# Side-chain replacements in a nanobody against an ABM domain-containing protein

Target, an ABM domain-containing protein from a Solirubrobacterales bacterium: MASLVVPAGGVIRVSCATFDPSRLAEVEQMLRDTATYLLPAIKRLNGMLGYYAGASPEGSVVAVSLWDSEDHAKQMASLKKMTVDARKDAEAVGVSPPTIVNHPLAWQI

Starting nanobody (VHH): QVQLQESGGGLVQPGGSLRLSCAASGRISSDYSMSWFRQAPGKEREFVAVAFRSSGNIFYADSVQGRFTVSRDDAKNTVYLQMNSLKPEDTAVYYCAIKDYPSAGSFKRYWGQGTQVTVSS

Residues are numbered sequentially along each chain, without an antibody numbering scheme. All structures and binding effects here were model predictions, and experiments might show otherwise.

The site was largely helical. The nanobody's CDR2 and nearby framework lay against the target's Y37, K81, M82 and D85, while CDR1 reached the target's K88. CDR3 covered the target's R23, D33 and the stretch from K88 to V93. Each variant was made from the best design so far, called the parent sequence, and compared with it. Every replacement was in the nanobody.

## 1. F59->Y

F59, in CDR2, packed against the target's Y37, M82 and D85. With F59->Y applied, predicted binding was enhanced, and the variant became the parent sequence.

Tyrosine kept all three contacts and added a hydrogen bond to D85, although the nanobody's Q65 lost its hydrogen bond to the target's R44. The gain probably came from offering the carboxylate a hydroxyl without giving up the aromatic ring.

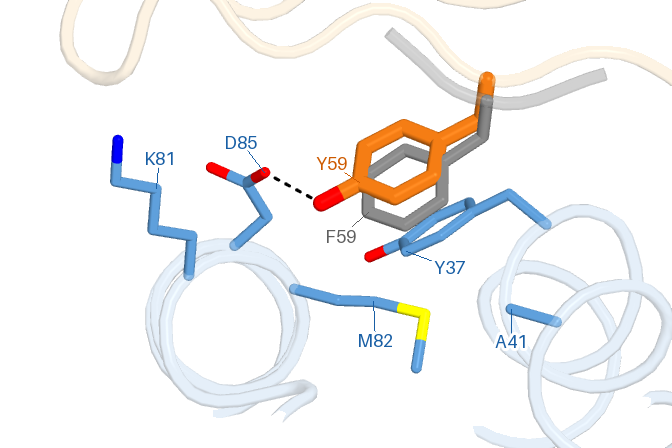
F59->Y is shown with the old side chain in gray, the new one in orange, and target residues including Y37, M82 and D85 in blue. In every panel, a dashed line is a polar contact in that particular model; the text follows the consensus of the predictions, so the two can differ.

## 2. G105->N

The backbone of G105, in CDR3, hydrogen-bonded to the target's R23 and to the backbone of its E91. G105->N had essentially no effect on modelled binding, and the parent sequence stayed.

Asparagine kept the R23 bond but not the E91 bond, and the nanobody's D31 stopped packing on the target's K88. The position apparently had room for a side chain, though this amide found no partner.

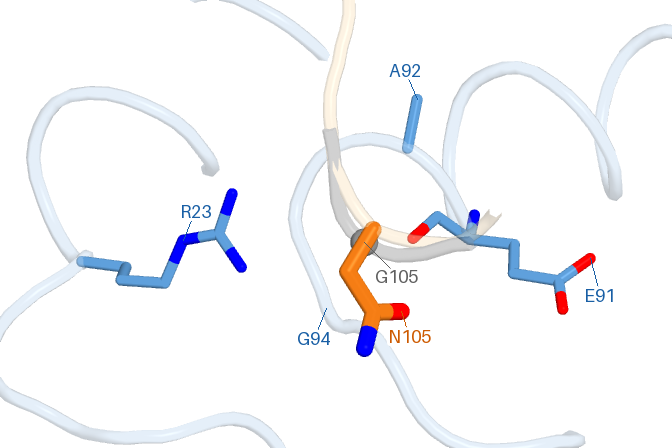
G105->N is shown near the target's R23 and E91.

## 3. F52->K

F52, in CDR2, packed on the target's Y37, D85 and D89. Introducing F52->K was predicted to leave binding about intact, and it was not carried forward.

Lysine still lay against Y37 and D85 and formed a salt bridge with D89, while the nanobody's N57 lost its bond to the target's K81 backbone. The new charge pair may have roughly compensated for the missing ring.

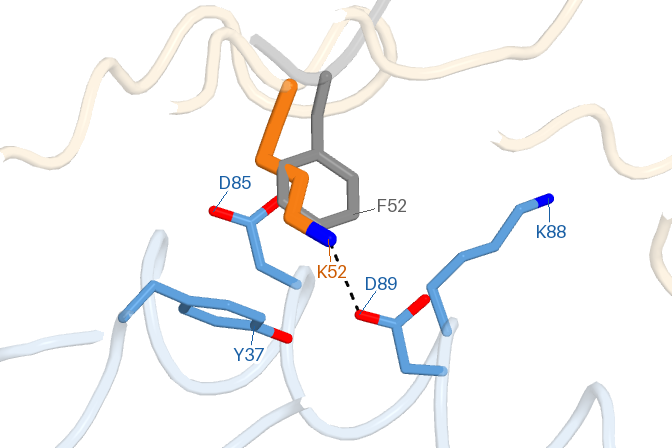
F52->K is shown with the target's Y37, D85 and D89.

## 4. N57->K

N57, in CDR2, hydrogen-bonded to the target's D85 and K81 backbone. For N57->K, the prediction was weaker binding than the parent sequence, which was retained.

Lysine made neither bond and only packed on K81, although the nanobody's Y59 gained a bond to the target's M82 backbone. Placing a positive side chain against another lysine may have been the problem.

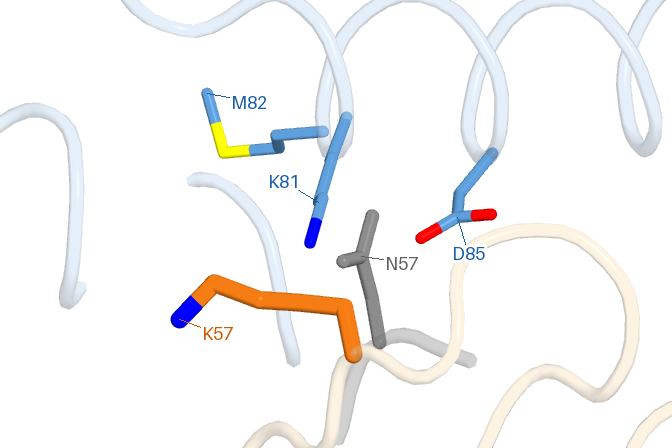
N57->K is shown with the target's K81, M82 and D85.

## 5. Y59->R

Y59 packed on the target's Y37, M82 and D85 and hydrogen-bonded to D85. Versus the parent sequence, the Y59->R variant was expected to be a far weaker binder, and it was dropped.

The complex could not be modelled reliably, so no new contacts could be described. Arginine can pair with aspartate, but a flexible, charged chain was probably a poor substitute for a ring against Y37 and M82.

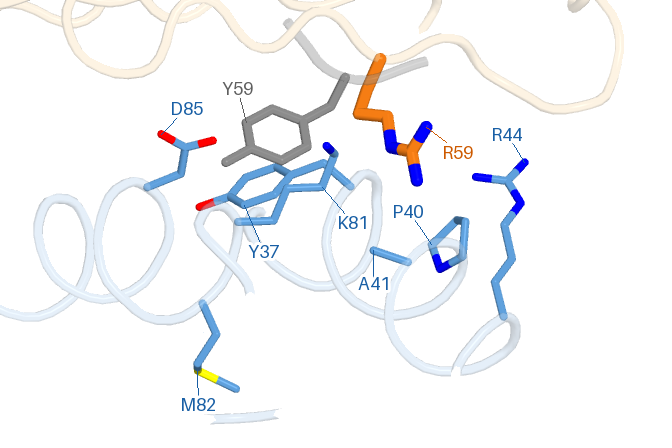
Y59->R is shown with target residues including Y37, M82 and D85.

## 6. D31->T

D31, in CDR1, packed on the target's K88 and formed a salt bridge with it. With D31->T applied, computed binding was greatly reduced, and the parent sequence stayed.

Threonine hardly reached K88. A neutral side chain cannot replace a carboxylate in a salt bridge, and the size of the loss suggested that this pair was an important anchor.

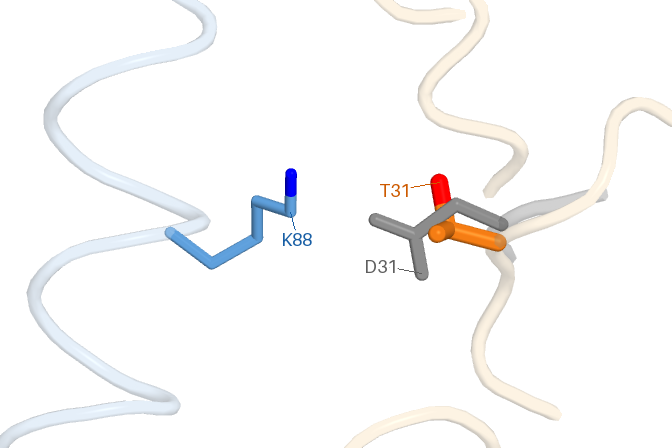
D31->T is shown beside the target's K88.

## 7. S54->A

S54, in CDR2, only grazed the target's K88. S54->A was neutral for predicted binding and was not kept.

Alanine made the same marginal contact, so the serine hydroxyl seemed to contribute little at this edge of the interface.

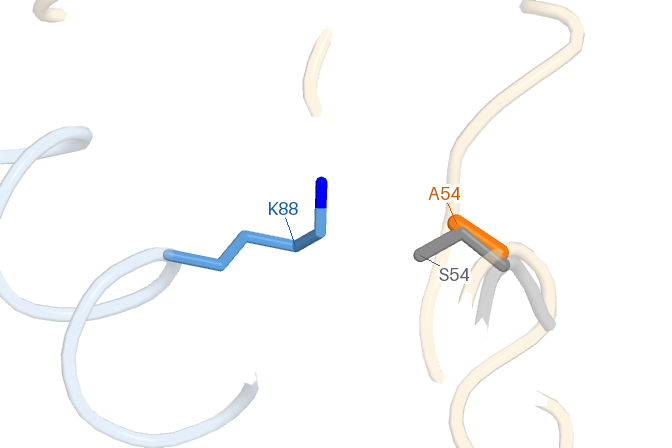
S54->A is shown near the target's K88.

## 8. F107->Q and R109->N

In CDR3, F107 packed on the target's A92 and V93, and R109 formed a salt bridge with its D33. Introducing F107->Q and R109->N was predicted to lower binding sharply, and both were discarded.

Q107 touched only A92, and N109 had no lasting contact. The nanobody's G105 also lost both backbone bonds, and its N57 lost the bond to the target's K81. Putting a polar group on a hydrophobic patch and removing a charge pair were both plausible causes, but this variant could not separate them.

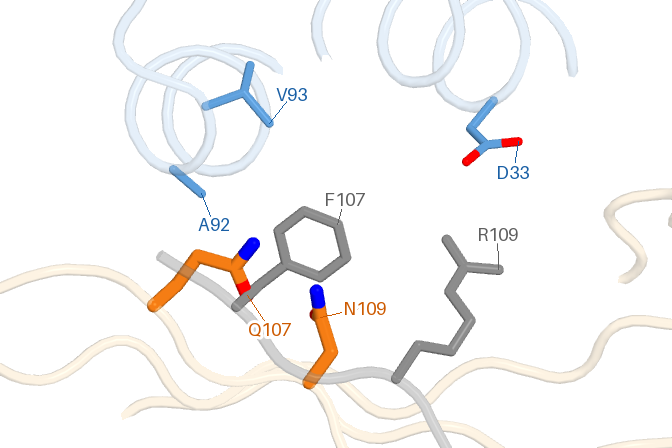
F107->Q and R109->N are shown with the target's D33, A92 and V93.

## 9. Y59->F and G105->N

Y59 packed on the target's Y37, M82 and D85 and bonded to D85, while the G105 backbone bonded to the target's R23 and E91. With Y59->F and G105->N together, modelled binding weakened relative to the parent sequence, which remained in place.

F59 kept the packing without the hydrogen bond, and N105 kept only the R23 bond. Because G105->N alone had been neutral, the loss pointed to the missing tyrosine hydroxyl, in agreement with variant 1.

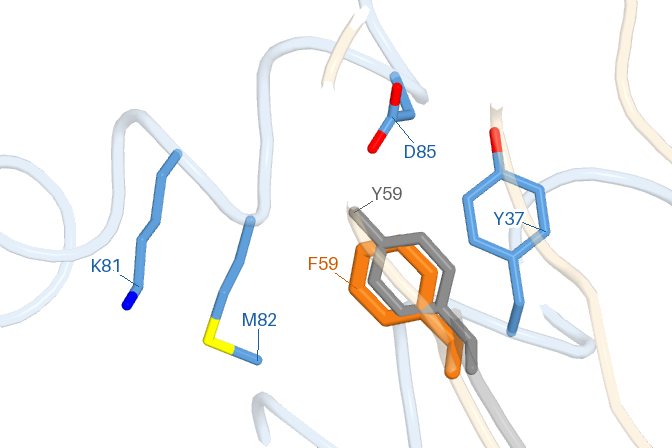
Y59->F is shown with the target's Y37, K81, M82 and D85.

## 10. Y59->M and A104->Y

Y59 held its ring against the target's Y37, M82 and D85 and its hydroxyl on D85, whereas A104, in CDR3, just brushed the target's E91. The variant with Y59->M and A104->Y was predicted to be the weaker binder and was set aside.

Methionine kept the packing but lost the hydrogen bond. Y104 packed on the target's E91 and G94 and bonded to its V95 backbone. Those additions may have failed to offset the loss at position 59, though neither replacement was tested alone.

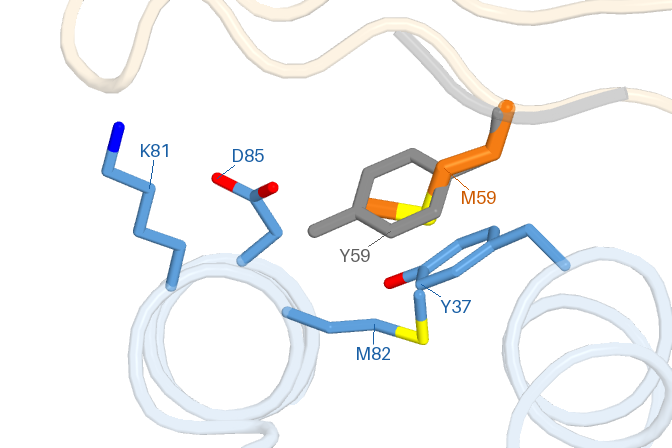
Y59->M is shown with the target's Y37, K81, M82 and D85.

## 11. K99->R

K99, in CDR3, formed a salt bridge with the target's D89. With K99->R applied, predicted binding was reduced, so lysine stayed.

Arginine preserved the salt bridge, and the nanobody's Y59 gained a bond to the target's M82 backbone. The contacts did not explain the loss, though the bulkier guanidinium group may have fitted less well.

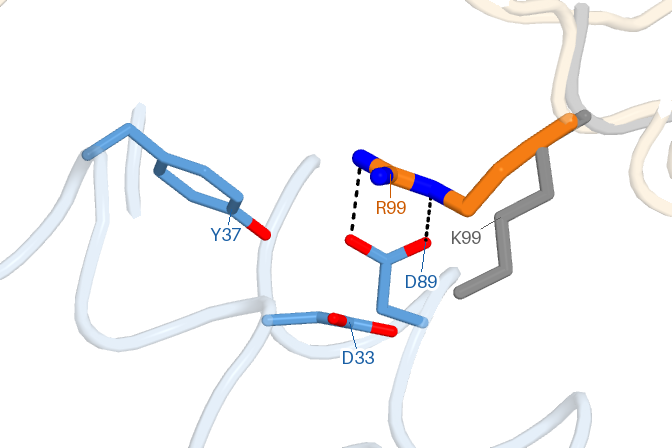
K99->R is shown with the target's D33, Y37 and D89.

## 12. S106->D

S106, in CDR3, made a backbone-to-backbone hydrogen bond with the target's A92. S106->D was unfavorable for computed binding and was not adopted.

The bond survived, but the framework residue F47 no longer packed on the target's Y37. The link to that change was unclear. One possibility was that an unpaired negative charge suited this largely acidic face poorly.

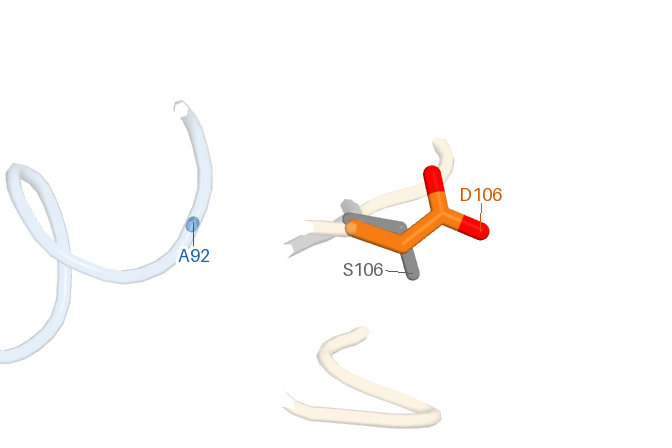
S106->D is shown beside the target's A92.

## 13. S106->G

S106 touched the target through its backbone bond to A92. Introducing S106->G was expected to lower binding, and the parent sequence stayed.

Glycine was left with little contact to A92. The neighboring G105 lost its bonds to the target's R23 and E91, and the nanobody's D31 stopped packing on the target's K88. Two consecutive glycines probably made the loop too flexible to hold its backbone bonds.

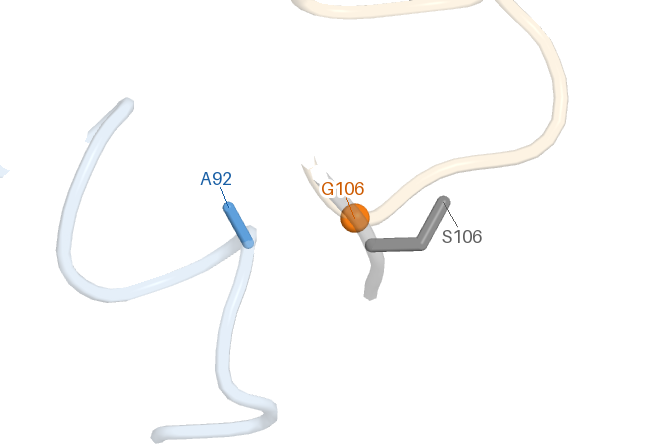
S106->G is shown beside the target's A92.

## 14. F107->L

F107 rested on the target's A92 and V93. For F107->L, the prediction was improved binding, and this variant became the parent sequence.

Leucine packed only on A92, but contacts shifted elsewhere. The nanobody's K99 gained a salt bridge with the target's D33, and Y59 gained bonds to the target's K81 and M82 backbones. Lost were the nanobody's D31 packing on K88, its N57 bond to K81 and its G105 bond to R23. A smaller side chain that was still hydrophobic may have let the nanobody settle more favorably.

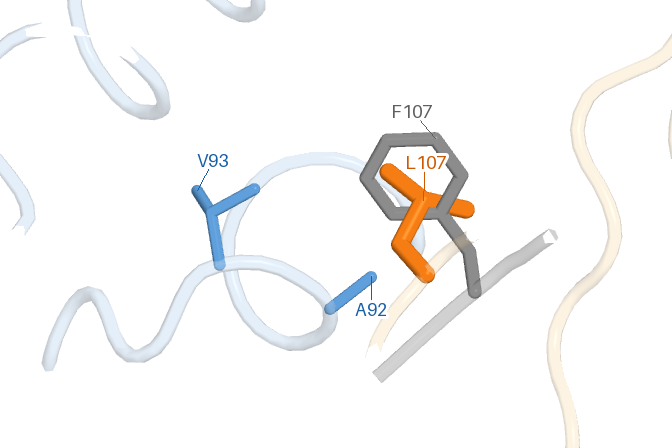
F107->L is shown with the target's A92 and V93.

## 15. N57->D and G105->T

In the new parent sequence, N57 packed on the target's K81 and hydrogen-bonded to its D85, while G105 had no persistent contact. The variant with N57->D and G105->T was predicted to be the stronger binder, and both replacements were carried forward.

D57 packed on D85, bringing like charges together. The T105 backbone recovered the bond to the target's R23, and the nanobody's A104 and S106 gained backbone bonds to the target's A92, while Y59 lost its K81 bond. Threonine may have steadied the loop, and the nearby K81 may have offset the repulsion at D57, but neither effect was isolated.

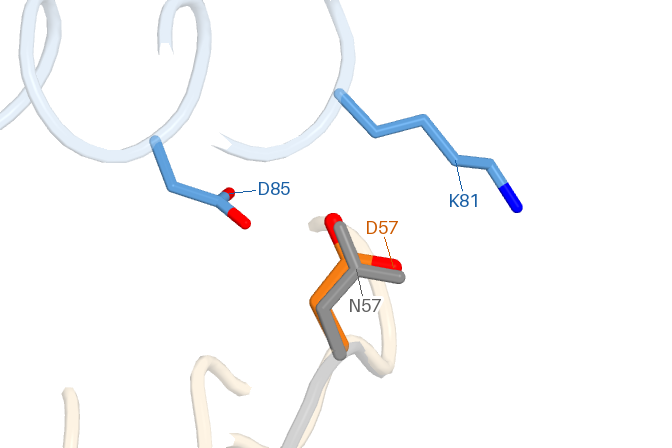
N57->D is shown with the target's K81 and D85.

## 16. Y59->M and S106->R

Y59 packed on the target's Y37, M82 and D85 and bonded to D85 and the M82 backbone. S106 bonded to the target's A92 backbone. With Y59->M and S106->R applied, modelled binding was reduced, and neither was kept.

M59 lost both hydrogen bonds and the M82 packing. R106 retained the backbone bond but brought its positive charge near the target's R23. Either change could have accounted for the decline.

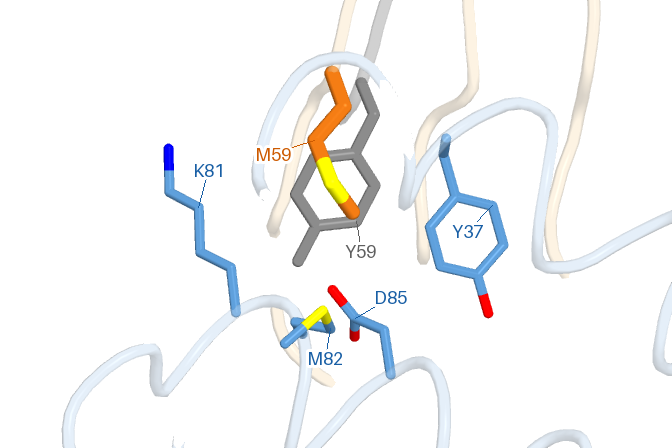
Y59->M is shown with the target's Y37, K81, M82 and D85.

## 17. F52->R and Y59->R

F52 and Y59 both packed on the target's Y37 and D85, with F52 also reaching D89 and Y59 bonding to M82 and D85. F52->R with Y59->R was strongly unfavorable for predicted binding, and the parent sequence stayed.

No dependable binding geometry emerged. Y59->R alone had done the same in an earlier parent, so it was probably sufficient, and the effect of arginine at position 52 remained unknown.

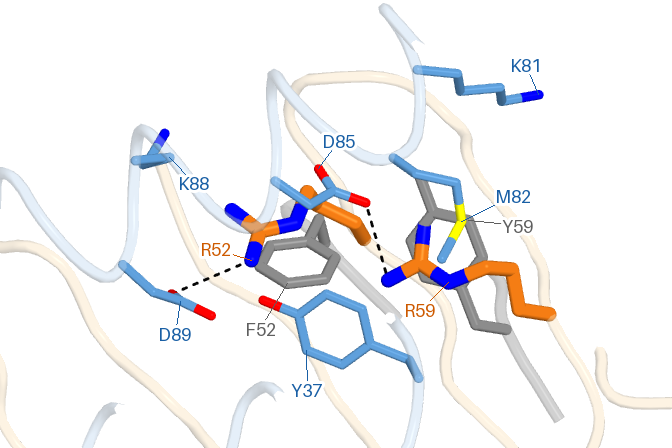
F52->R and Y59->R are shown with target residues including Y37, M82, D85 and D89.

## 18. P102->I and S106->H

In CDR3, P102 had no stable target contact, and S106 bonded to the target's A92 backbone. Introducing P102->I and S106->H was predicted to raise binding, and both were carried forward.

H106 kept the backbone bond and packed on the target's R23, while the nanobody's A104 lost its bond to A92. I102 also stayed clear of the target. A mostly uncharged ring can lie against arginine without repulsion, but replacing proline could also have altered the loop, so the credit could not be assigned.

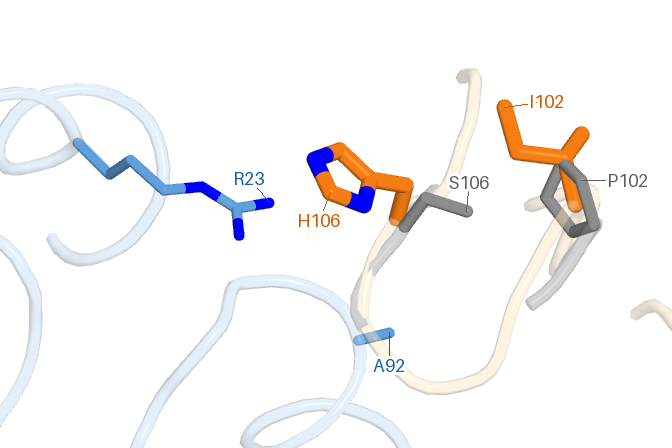
P102->I and S106->H are shown with the target's R23 and A92.

## The resulting design

Variant 18 was the best overall, carrying N57->D, F59->Y, P102->I, G105->T, S106->H and F107->L. Its predicted binding was far better than that of the starting nanobody, and its interface was modelled with confidence. In that model, the nanobody's D57 formed a salt bridge with the target's K81, and L107 touched both A92 and V93 of the target.

Final sequence: QVQLQESGGGLVQPGGSLRLSCAASGRISSDYSMSWFRQAPGKEREFVAVAFRSSGDIYYADSVQGRFTVSRDDAKNTVYLQMNSLKPEDTAVYYCAIKDYISATHLKRYWGQGTQVTVSS

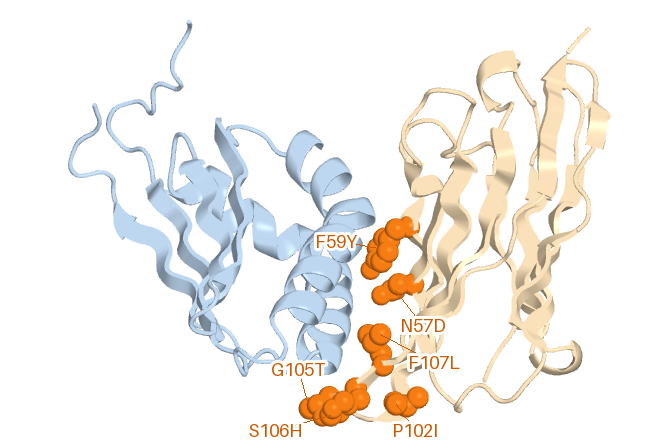
The whole final complex is shown with the target in pale blue, the nanobody in pale orange, and side chains that differ from the start as orange spheres.

## What the predictions favored at this site

The clearest preference was for tyrosine at nanobody position 59, with its ring on the target's Y37 and M82 and its hydroxyl on D85. Phenylalanine did less well, both methionine variants declined, and arginine was strongly disfavored. The nanobody's F47, V50 and F52 completed the packing around Y37, with lysine tolerated at 52.

The predictions also favored matching the target's charges, with aspartate at nanobody position 31 for K88 and lysine rather than arginine at 99 for D33 and D89. The nanobody's R109 paired with D33 throughout the best designs, though its contribution was never isolated. Beside the target's K81, position 57 accepted asparagine or aspartate and disfavored lysine.

In CDR3, the predictions favored leucine over phenylalanine at 107, on the target's A92 and V93, and a loop able to hydrogen-bond through its backbone to the target's R23 and A92. Threonine at 105 and histidine at 106 fitted that arrangement, though each arrived with another replacement. The predictions argued against glycine or aspartate at 106, against removing the charge at 31, and against giving up the hydrophobic group at 107 together with the charge at 109.